# Mutating a minibinder against beta-hydroxyacyl-ACP dehydratase

A glutamate stands out among the aromatic and aliphatic side chains of this site on beta-hydroxyacyl-ACP dehydratase from Eubacteriales, offering a charged partner on a largely hydrophobic surface. Every structure and binding effect described here is computed, and none is measured.

Target sequence: MSEMVLLNRDNMYEYFRQTKEFIFLDEVMVYPGEYAVGKKYISEEEWYFKYHFPNNPMMPGVFQMEAMMQTGGLIVNTLPGKKEASILFDSAKNIRILSMVRPNNIITTNVRLISYKRGIMKLEGQVELKDKIISKMDFSLILPNELPKISL

Starting minibinder, 67 residues: MKKKLYEVYIIKFDENGKPISMKSEMYEDGEILEVEGFPKLKVSEGLFFVSNEKNKIYVQPLPEEED

Structure prediction before any mutation:
């Protein structure tokens, strides 16, 4: 059983290349190589409420999916020797967005690593609001520097 | 005959990586999505996310049971 790693605003941002506006996590409990649980407070100040939608603010469902992907990457980036590993999106399936999120709510993102071999991660993720599942998907991330080289 | 629908989000970023706009639009399965700086993209369940230096495109499947 791996030991938990707590990431928060003091040490979490060093794992991401995106600006803070495009990071959908405030705090993440990571069990390296196993699973992670992230939380994000969705404030009225989120940039996307200006666009989605005027006078009816709703967090886009695709940002719930982004939260799952960002959480999933940390499961591997917290492994020994993996902090600097580049992780890219590969694919997603079984995507369900069941509810949108209004301002002044906390979402909880749960992601489990199903397999990790030859630079390919397979993951299952879900987002919860008020202890109810509001989205889920199966997805794959890759570490391009670990993929086998193929010559034709 | 009912077609699978997708909501496509296009997010633009400035040179510093800050998001500066977002729009969304519904597409039918198999429709062609044209966005500056990308090749023509066929909207499908397998096309979830693509990006370049200035744009991120997300393709969200919509439920079939609501039409």
């Amino acid at each position: 059983m791996s030991e938990m790693v707590l990431l928060n605003r003091d040490n979490m941002y060093e794992y991401f290349r995106q600006t803070k506006e495009f990071i959908f996590l405030d705090e993440v409990m990571v069990y390296p190589g196993e699973y992670a649980v992230g939380k994000k407070y969705i404030s009225e100040e989120e940039w996307y409420f200006k666009y989605h939608f005027p006078n009816n603010p709703m967090m886009p469902g695709v940002f719930q999916m982004e939260a799952m992907m960002q959480t999933g990457g940390l499961i591997v980036n917290t492994l020994p020797g993996k902090k600097e590993a580049s992780i890219l999106f590969d694919s997603a399936k079984n995507i369900r967005i069941l509810s949108m999120v209004r301002p002044n709510n906390i979402i909880t993102t749960n992601v489990r690593l199903i397999s990790y071999k030859r630079g390919i991660m397979k993951l299952e993720g879900q987002v919860e609001l008020k202890d109810k599942i509001i989205s889920k998907m199966d997805f794959s991330l890759i570490l391009p520097n670990e993929l086998p080289k193929i010559s034709l | 005959m009912k077609k699978k629908l997708y909501e496509v989000y296009i997010i633009k970023f400035d040179e510093n990586g800050k998001p500066i706009s977002m729009k969304s639009e519904m597409y039918e399965d198999g429709e062609i999505l044209e966005v500056e700086g990308f090749p023509k993209l066929k909207v499908s369940e397998g096309l979830f996310f693509v990006s370049n230096e200035k744009n991120k495109i997300y393709v969200q499947p919509l439920p079939e049971e609501e039409d």

The glutamate is the target's Glu66. Each design is compared with its parent, the best design so far. Mutations always refer to the binder.

## Phenylalanine in place of Met22, serine in place of Tyr58

This pair brings a large predicted loss. On strand 2, the new phenylalanine keeps methionine's target partners: Trp47, Tyr51, His52, Pro60 and Phe63. On strand 6, serine still touches the target's Val62 but gives up tyrosine's packing on Phe22 and hydrogen bond to Glu66. Removing that ring is a plausible cause, although the two effects cannot be separated.

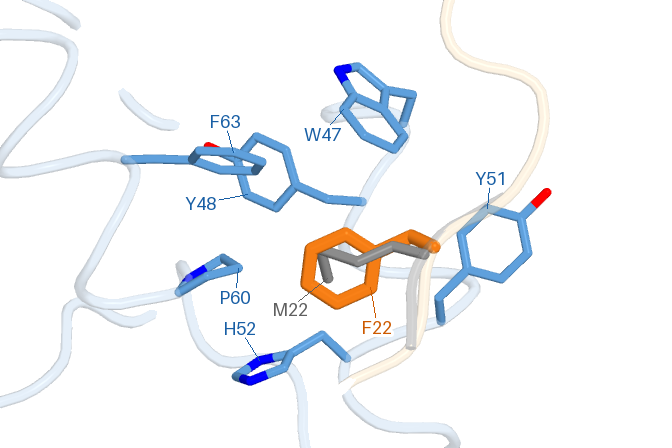
Phenylalanine (new, orange) in place of Met22 (old, gray), with target residues Trp47, Tyr51, His52 and Phe63 among those in blue. Each close-up shows one of several predicted models, with close polar atoms joined by dashes; the text counts only contacts that most of the models share.

## Isoleucine in place of Tyr58

The design ranks lower than its parent. Isoleucine keeps the contact with the target's Val62 and loses those with Phe22 and Glu66. A hydrophobic side chain alone seems insufficient, perhaps because this one lacks the reach and broad face of tyrosine.

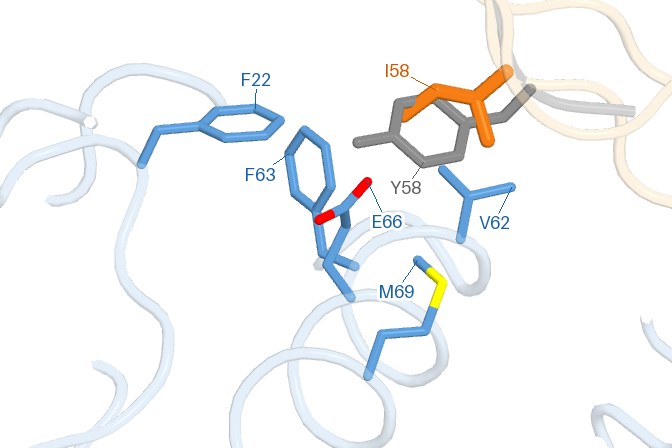
Isoleucine in place of Tyr58, with the target's Phe22, Val62 and Glu66.

## Valine in place of Ile11, histidine in place of Tyr58

The combination is computed to be unfavorable. Valine, on strand 1, meets the target's Phe22, Trp47 and Phe63 as isoleucine does. Histidine preserves tyrosine's packing partners and its hydrogen bond to the target's Glu66. The contacts do not explain the loss, but keeping that bond is evidently no guarantee.

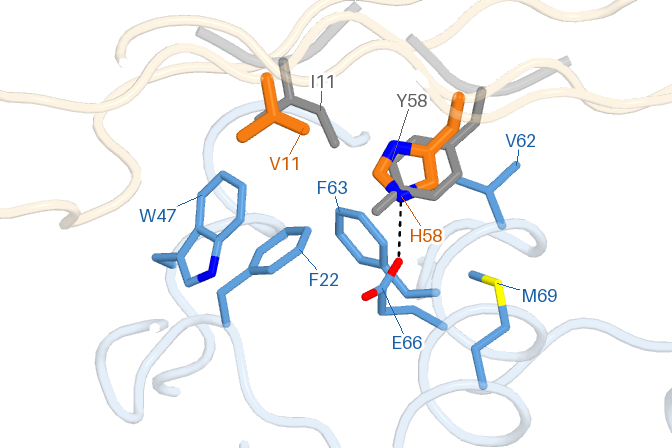
Valine in place of Ile11 and histidine in place of Tyr58, with the target's Phe22, Trp47, Val62 and Glu66.

## Tyrosine in place of Ile20

The ranking is essentially unchanged, and the parent stays. This strand 2 residue hydrogen-bonds to the target's Tyr51 through its backbone before and after the mutation, which probably explains why the side chain matters little.

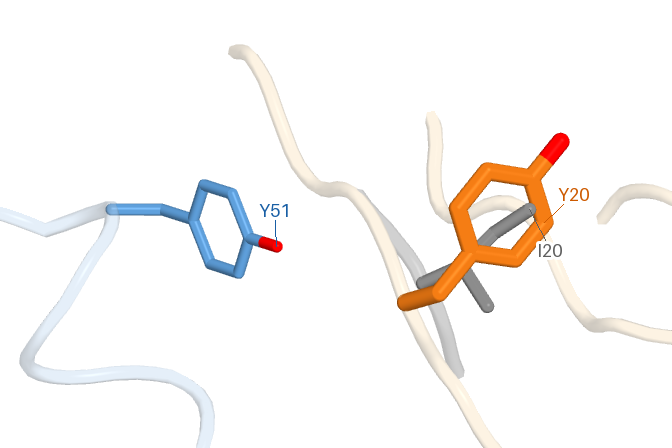
Tyrosine in place of Ile20, with the target's Tyr51.

## Arginine in place of Pro19

The result is a predicted loss. Arginine keeps this loop position against the target's Glu21 and Trp47 and adds a salt bridge to Glu21. However, the binder's Gly17 and Ile20 lose their backbone hydrogen bonds to the target's Thr19 and Tyr51. Proline restricts the backbone, and that may be worth more here than a charge pair.

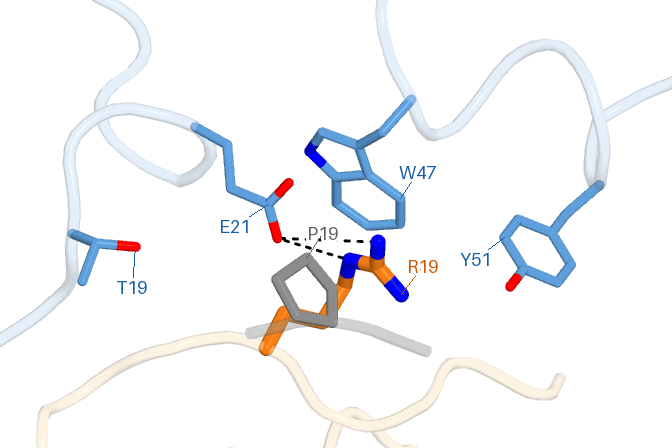
Arginine in place of Pro19, with the target's Thr19, Glu21, Trp47 and Tyr51.

## Tyrosine in place of Phe13, aspartate in place of Pro61

This design ranks far lower. On strand 1, phenylalanine rests against the target's Phe22, whereas tyrosine finds no lasting partner. On strand 6, aspartate only grazes the target's Ile95, which proline packs against. Both mutations add polarity at hydrophobic contacts, so either could be responsible.

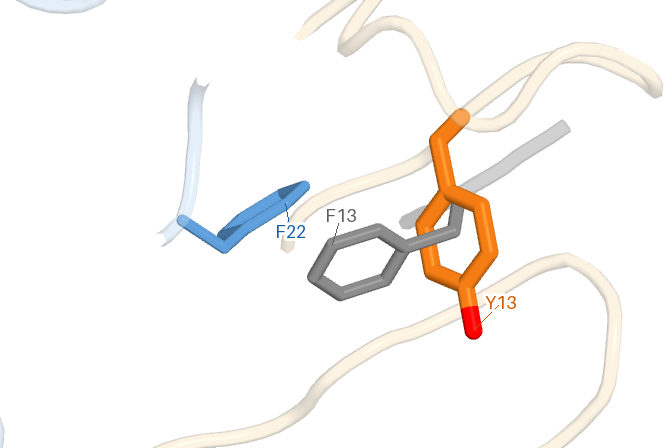
Tyrosine in place of Phe13, with the target's Phe22.

## Valine in place of Ile11

Alone, this mutation is computed to be favorable, and the design becomes the parent. Valine retains the target's Phe22, Trp47 and Phe63 with one carbon fewer. The binder's Pro19 now reaches the target's Phe22, although the binder's Gly17 loses its bond to Thr19. The smaller side chain may let the aromatic cluster fit more closely.

This also points to histidine at 58 as the likely liability in the earlier pair.

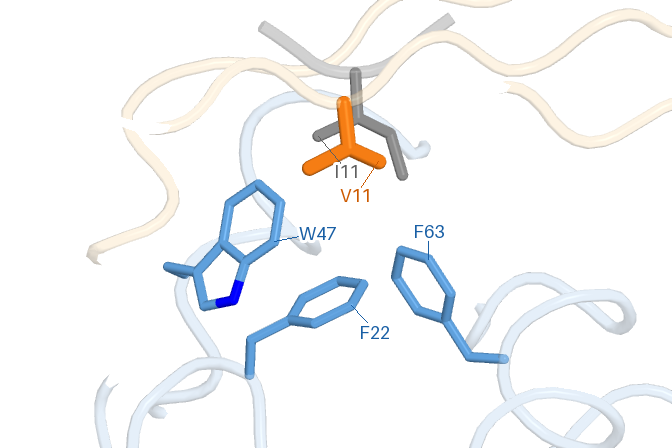
Valine in place of Ile11, with the target's Phe22, Trp47 and Phe63.

## Glutamate in place of Leu62

The prediction is neutral, so leucine stays. Neither side chain makes a persistent target contact from this loop, which is consistent with its tolerance of a charge.

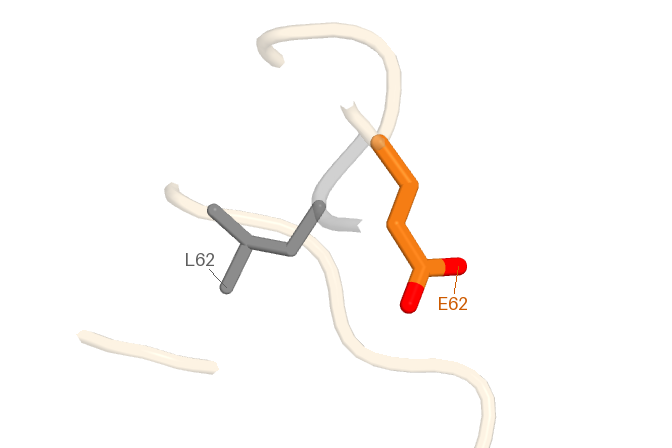
Glutamate in place of Leu62, with no target residue near enough to draw.

## Leucine in place of Phe49

The design ranks about level with its parent and is not kept. On strand 5, leucine covers the target's Met69 and Phe89 just as phenylalanine does. This patch appears to accept hydrophobic bulk with or without a ring.

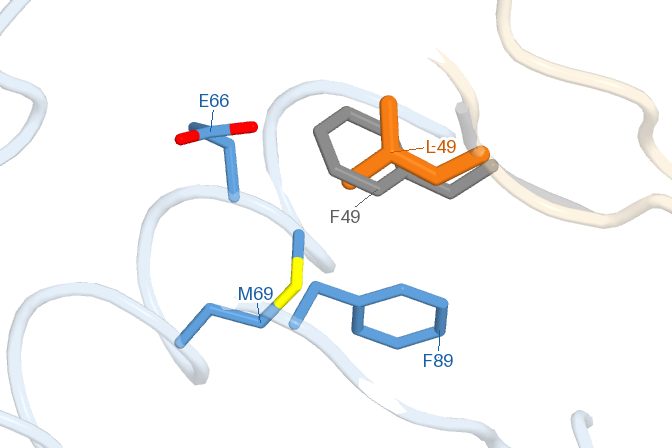
Leucine in place of Phe49, with the target's Glu66, Met69 and Phe89.

## Leucine in place of Phe49, isoleucine in place of Pro63

There is no appreciable predicted change, and the parent stands. Leucine again lies against the target's Met69 and Phe89, while the binder's loop position 63 has no steady partner with either side chain.

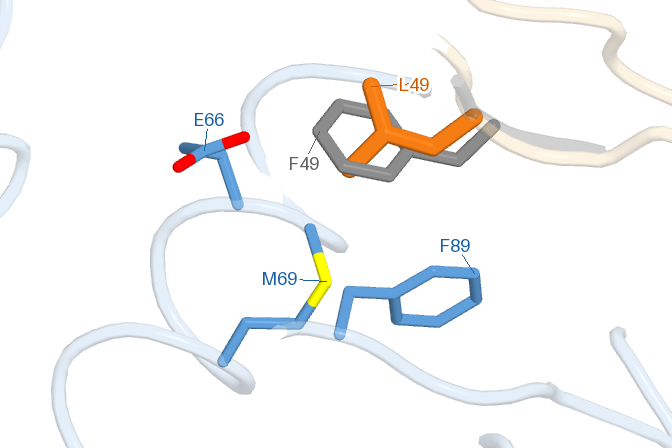
Leucine in place of Phe49, with the target's Glu66, Met69 and Phe89.

## Tryptophan in place of Ser21 and of Tyr58

The pair is computed to be neutral and is not carried forward. On strand 2, tryptophan touches the target's Tyr51 as serine does. At 58, it keeps the target's Val62 and Glu66 and adds Phe22 and Phe63, but loses the hydrogen bond to Glu66. The binder's Lys56 forms a salt bridge with that glutamate, while its Tyr9 loses a hydrogen bond to the target's His52. A large ring may compensate through packing, though neither tryptophan is tested alone.

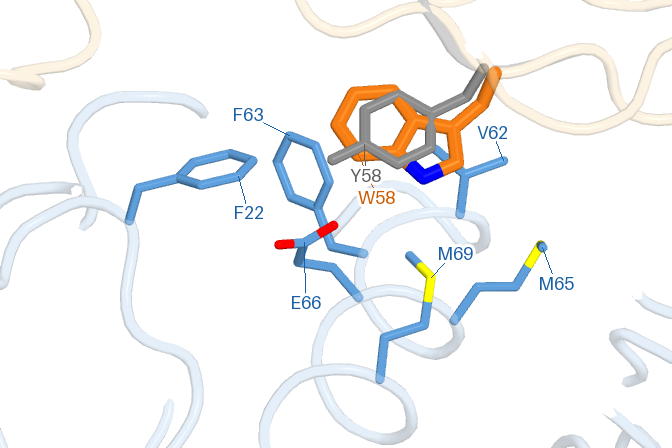
Tryptophan in place of Tyr58, with the target's Phe22, Val62, Phe63 and Glu66.

## Aspartate in place of Gly46, glutamate in place of Ser51

These mutations give a predicted gain, and both pass into the new parent. Neither loop position 46 nor strand 5 position 51 steadily touches the target, before or after. Elsewhere, the binder's Phe48 regains the target's Phe89, and its Lys56 meets the target's Gln18. The effect may be indirect, through backbone shape or overall charge, and neither mutation can be credited alone.

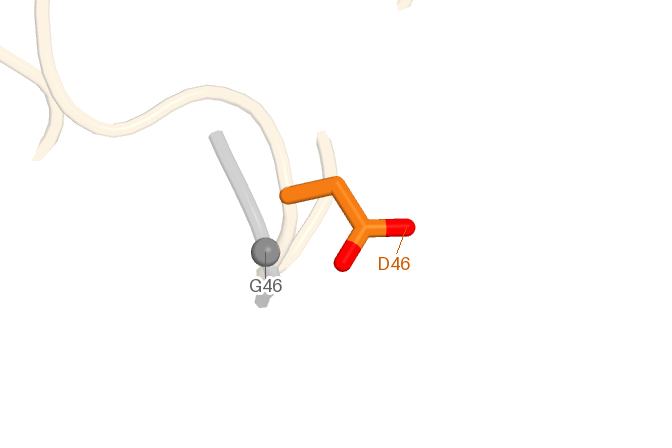
Aspartate in place of Gly46, with no target residue near enough to draw.

## Isoleucine in place of Pro63

This design ranks lower. Neither residue holds a target contact, so the contacts offer no explanation. The same mutation is part of a neutral pair on the previous parent, suggesting that its effect depends on the surrounding sequence.

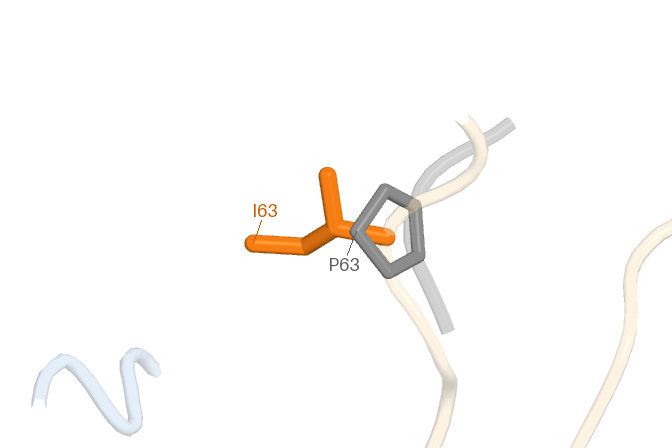
Isoleucine in place of Pro63, with no target residue near enough to draw.

## Isoleucine in place of Pro19

The mutation is computed to be unfavorable. Isoleucine keeps proline's target partners, Glu21, Phe22 and Trp47, but its neighbors let go. The binder's Gly17 loses the backbone hydrogen bond to the target's Thr19 that this parent has recovered. The binder's Lys18 also leaves Thr19, and its Phe13 leaves the target's Gln18. With charged and hydrophobic replacements both ranking lower, proline's likely role is to shape the loop.

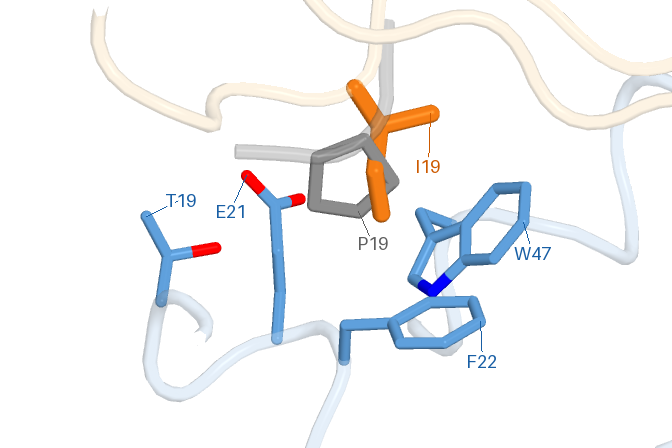
Isoleucine in place of Pro19, with the target's Thr19, Glu21, Phe22 and Trp47.

## Isoleucine in place of Val11

Restoring the original residue brings a predicted loss. Both side chains meet the target's Phe22, Trp47 and Phe63, so the partners alone do not account for it. Valine is now preferred in two sequence backgrounds, supporting the inference that space here is tight.

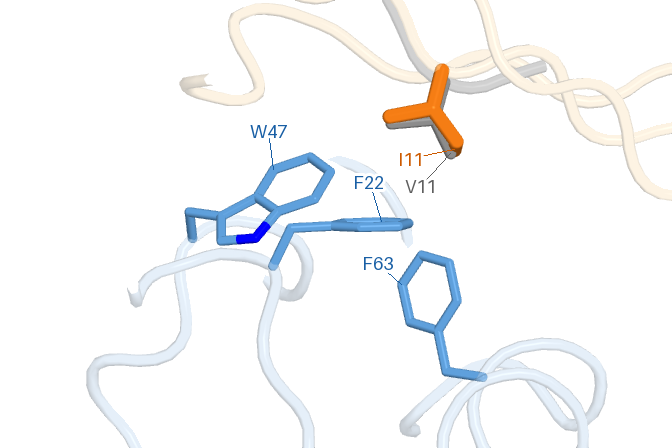
Isoleucine in place of Val11, with the target's Phe22, Trp47 and Phe63.

## Proline in place of Phe48

The design ranks higher and becomes the parent. Though much smaller, proline keeps this loop against the target's Phe89, Ala92 and Ile95, and the binder's Lys56 gains a salt bridge to the target's Glu66. Proline may stiffen the loop while supplying enough nonpolar surface. The salt bridge is an uncertain explanation, since it also appears in designs that rank lower.

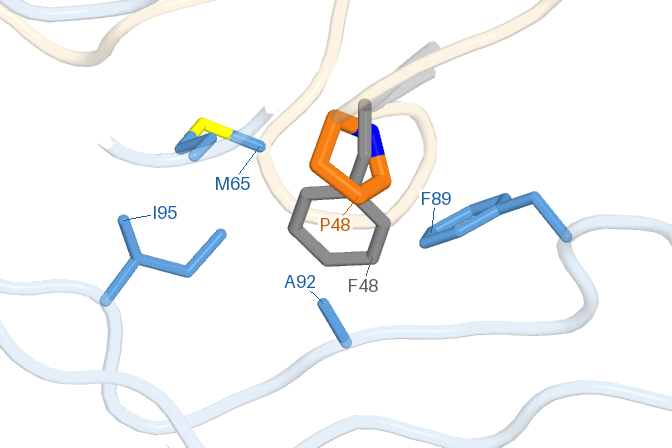
Proline in place of Phe48, with the target's Met65, Phe89, Ala92 and Ile95.

## What the predictions favor at this site

That last design is the best overall. It carries Val11, Asp46, Pro48 and Glu51, ranks far higher than the starting binder, and has a confidently predicted interface.

Final sequence: MKKKLYEVYIVKFDENGKPISMKSEMYEDGEILEVEGFPKLKVSEDLPFVENEKNKIYVQPLPEEED

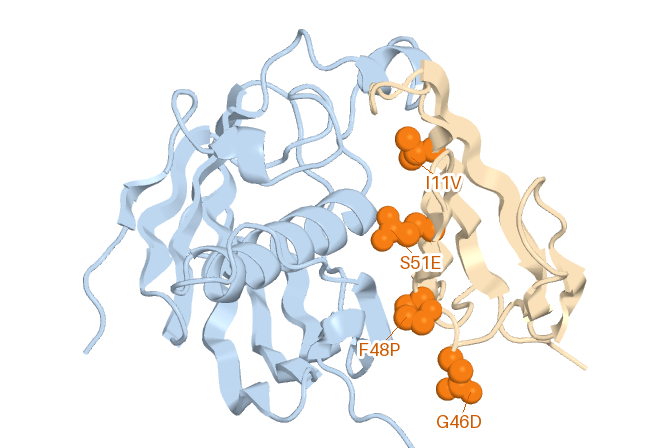
The final complex, with the target in pale blue, the binder in pale orange and the mutated side chains as orange spheres.

The predictions favor close hydrophobic packing on the target's aromatic cluster of Phe22, Trp47, Tyr51 and Phe63. The binder supplies it with a compact valine at 11, flanked by Phe13 and Met22, while its Tyr9 hydrogen-bonds to the target's His52. Proline at 19 is preferred, probably for holding the neighboring backbone against the target.

Beside the target's Val62 and Glu66, binder position 58 appears to need a large aromatic ring, with Lys56 providing a complementary charge. The patch around the target's Phe89 favors proline over phenylalanine at binder position 48 and accepts phenylalanine or leucine at 49. Away from direct contact, the acidic pair at 46 and 51 is favorable as a unit.

The predictions argue against shrinking Tyr58, enlarging Val11, replacing Pro19, or adding polarity at 13 and 61 together. Even a residue with no target contact, such as the binder's Pro63, is not necessarily free to change.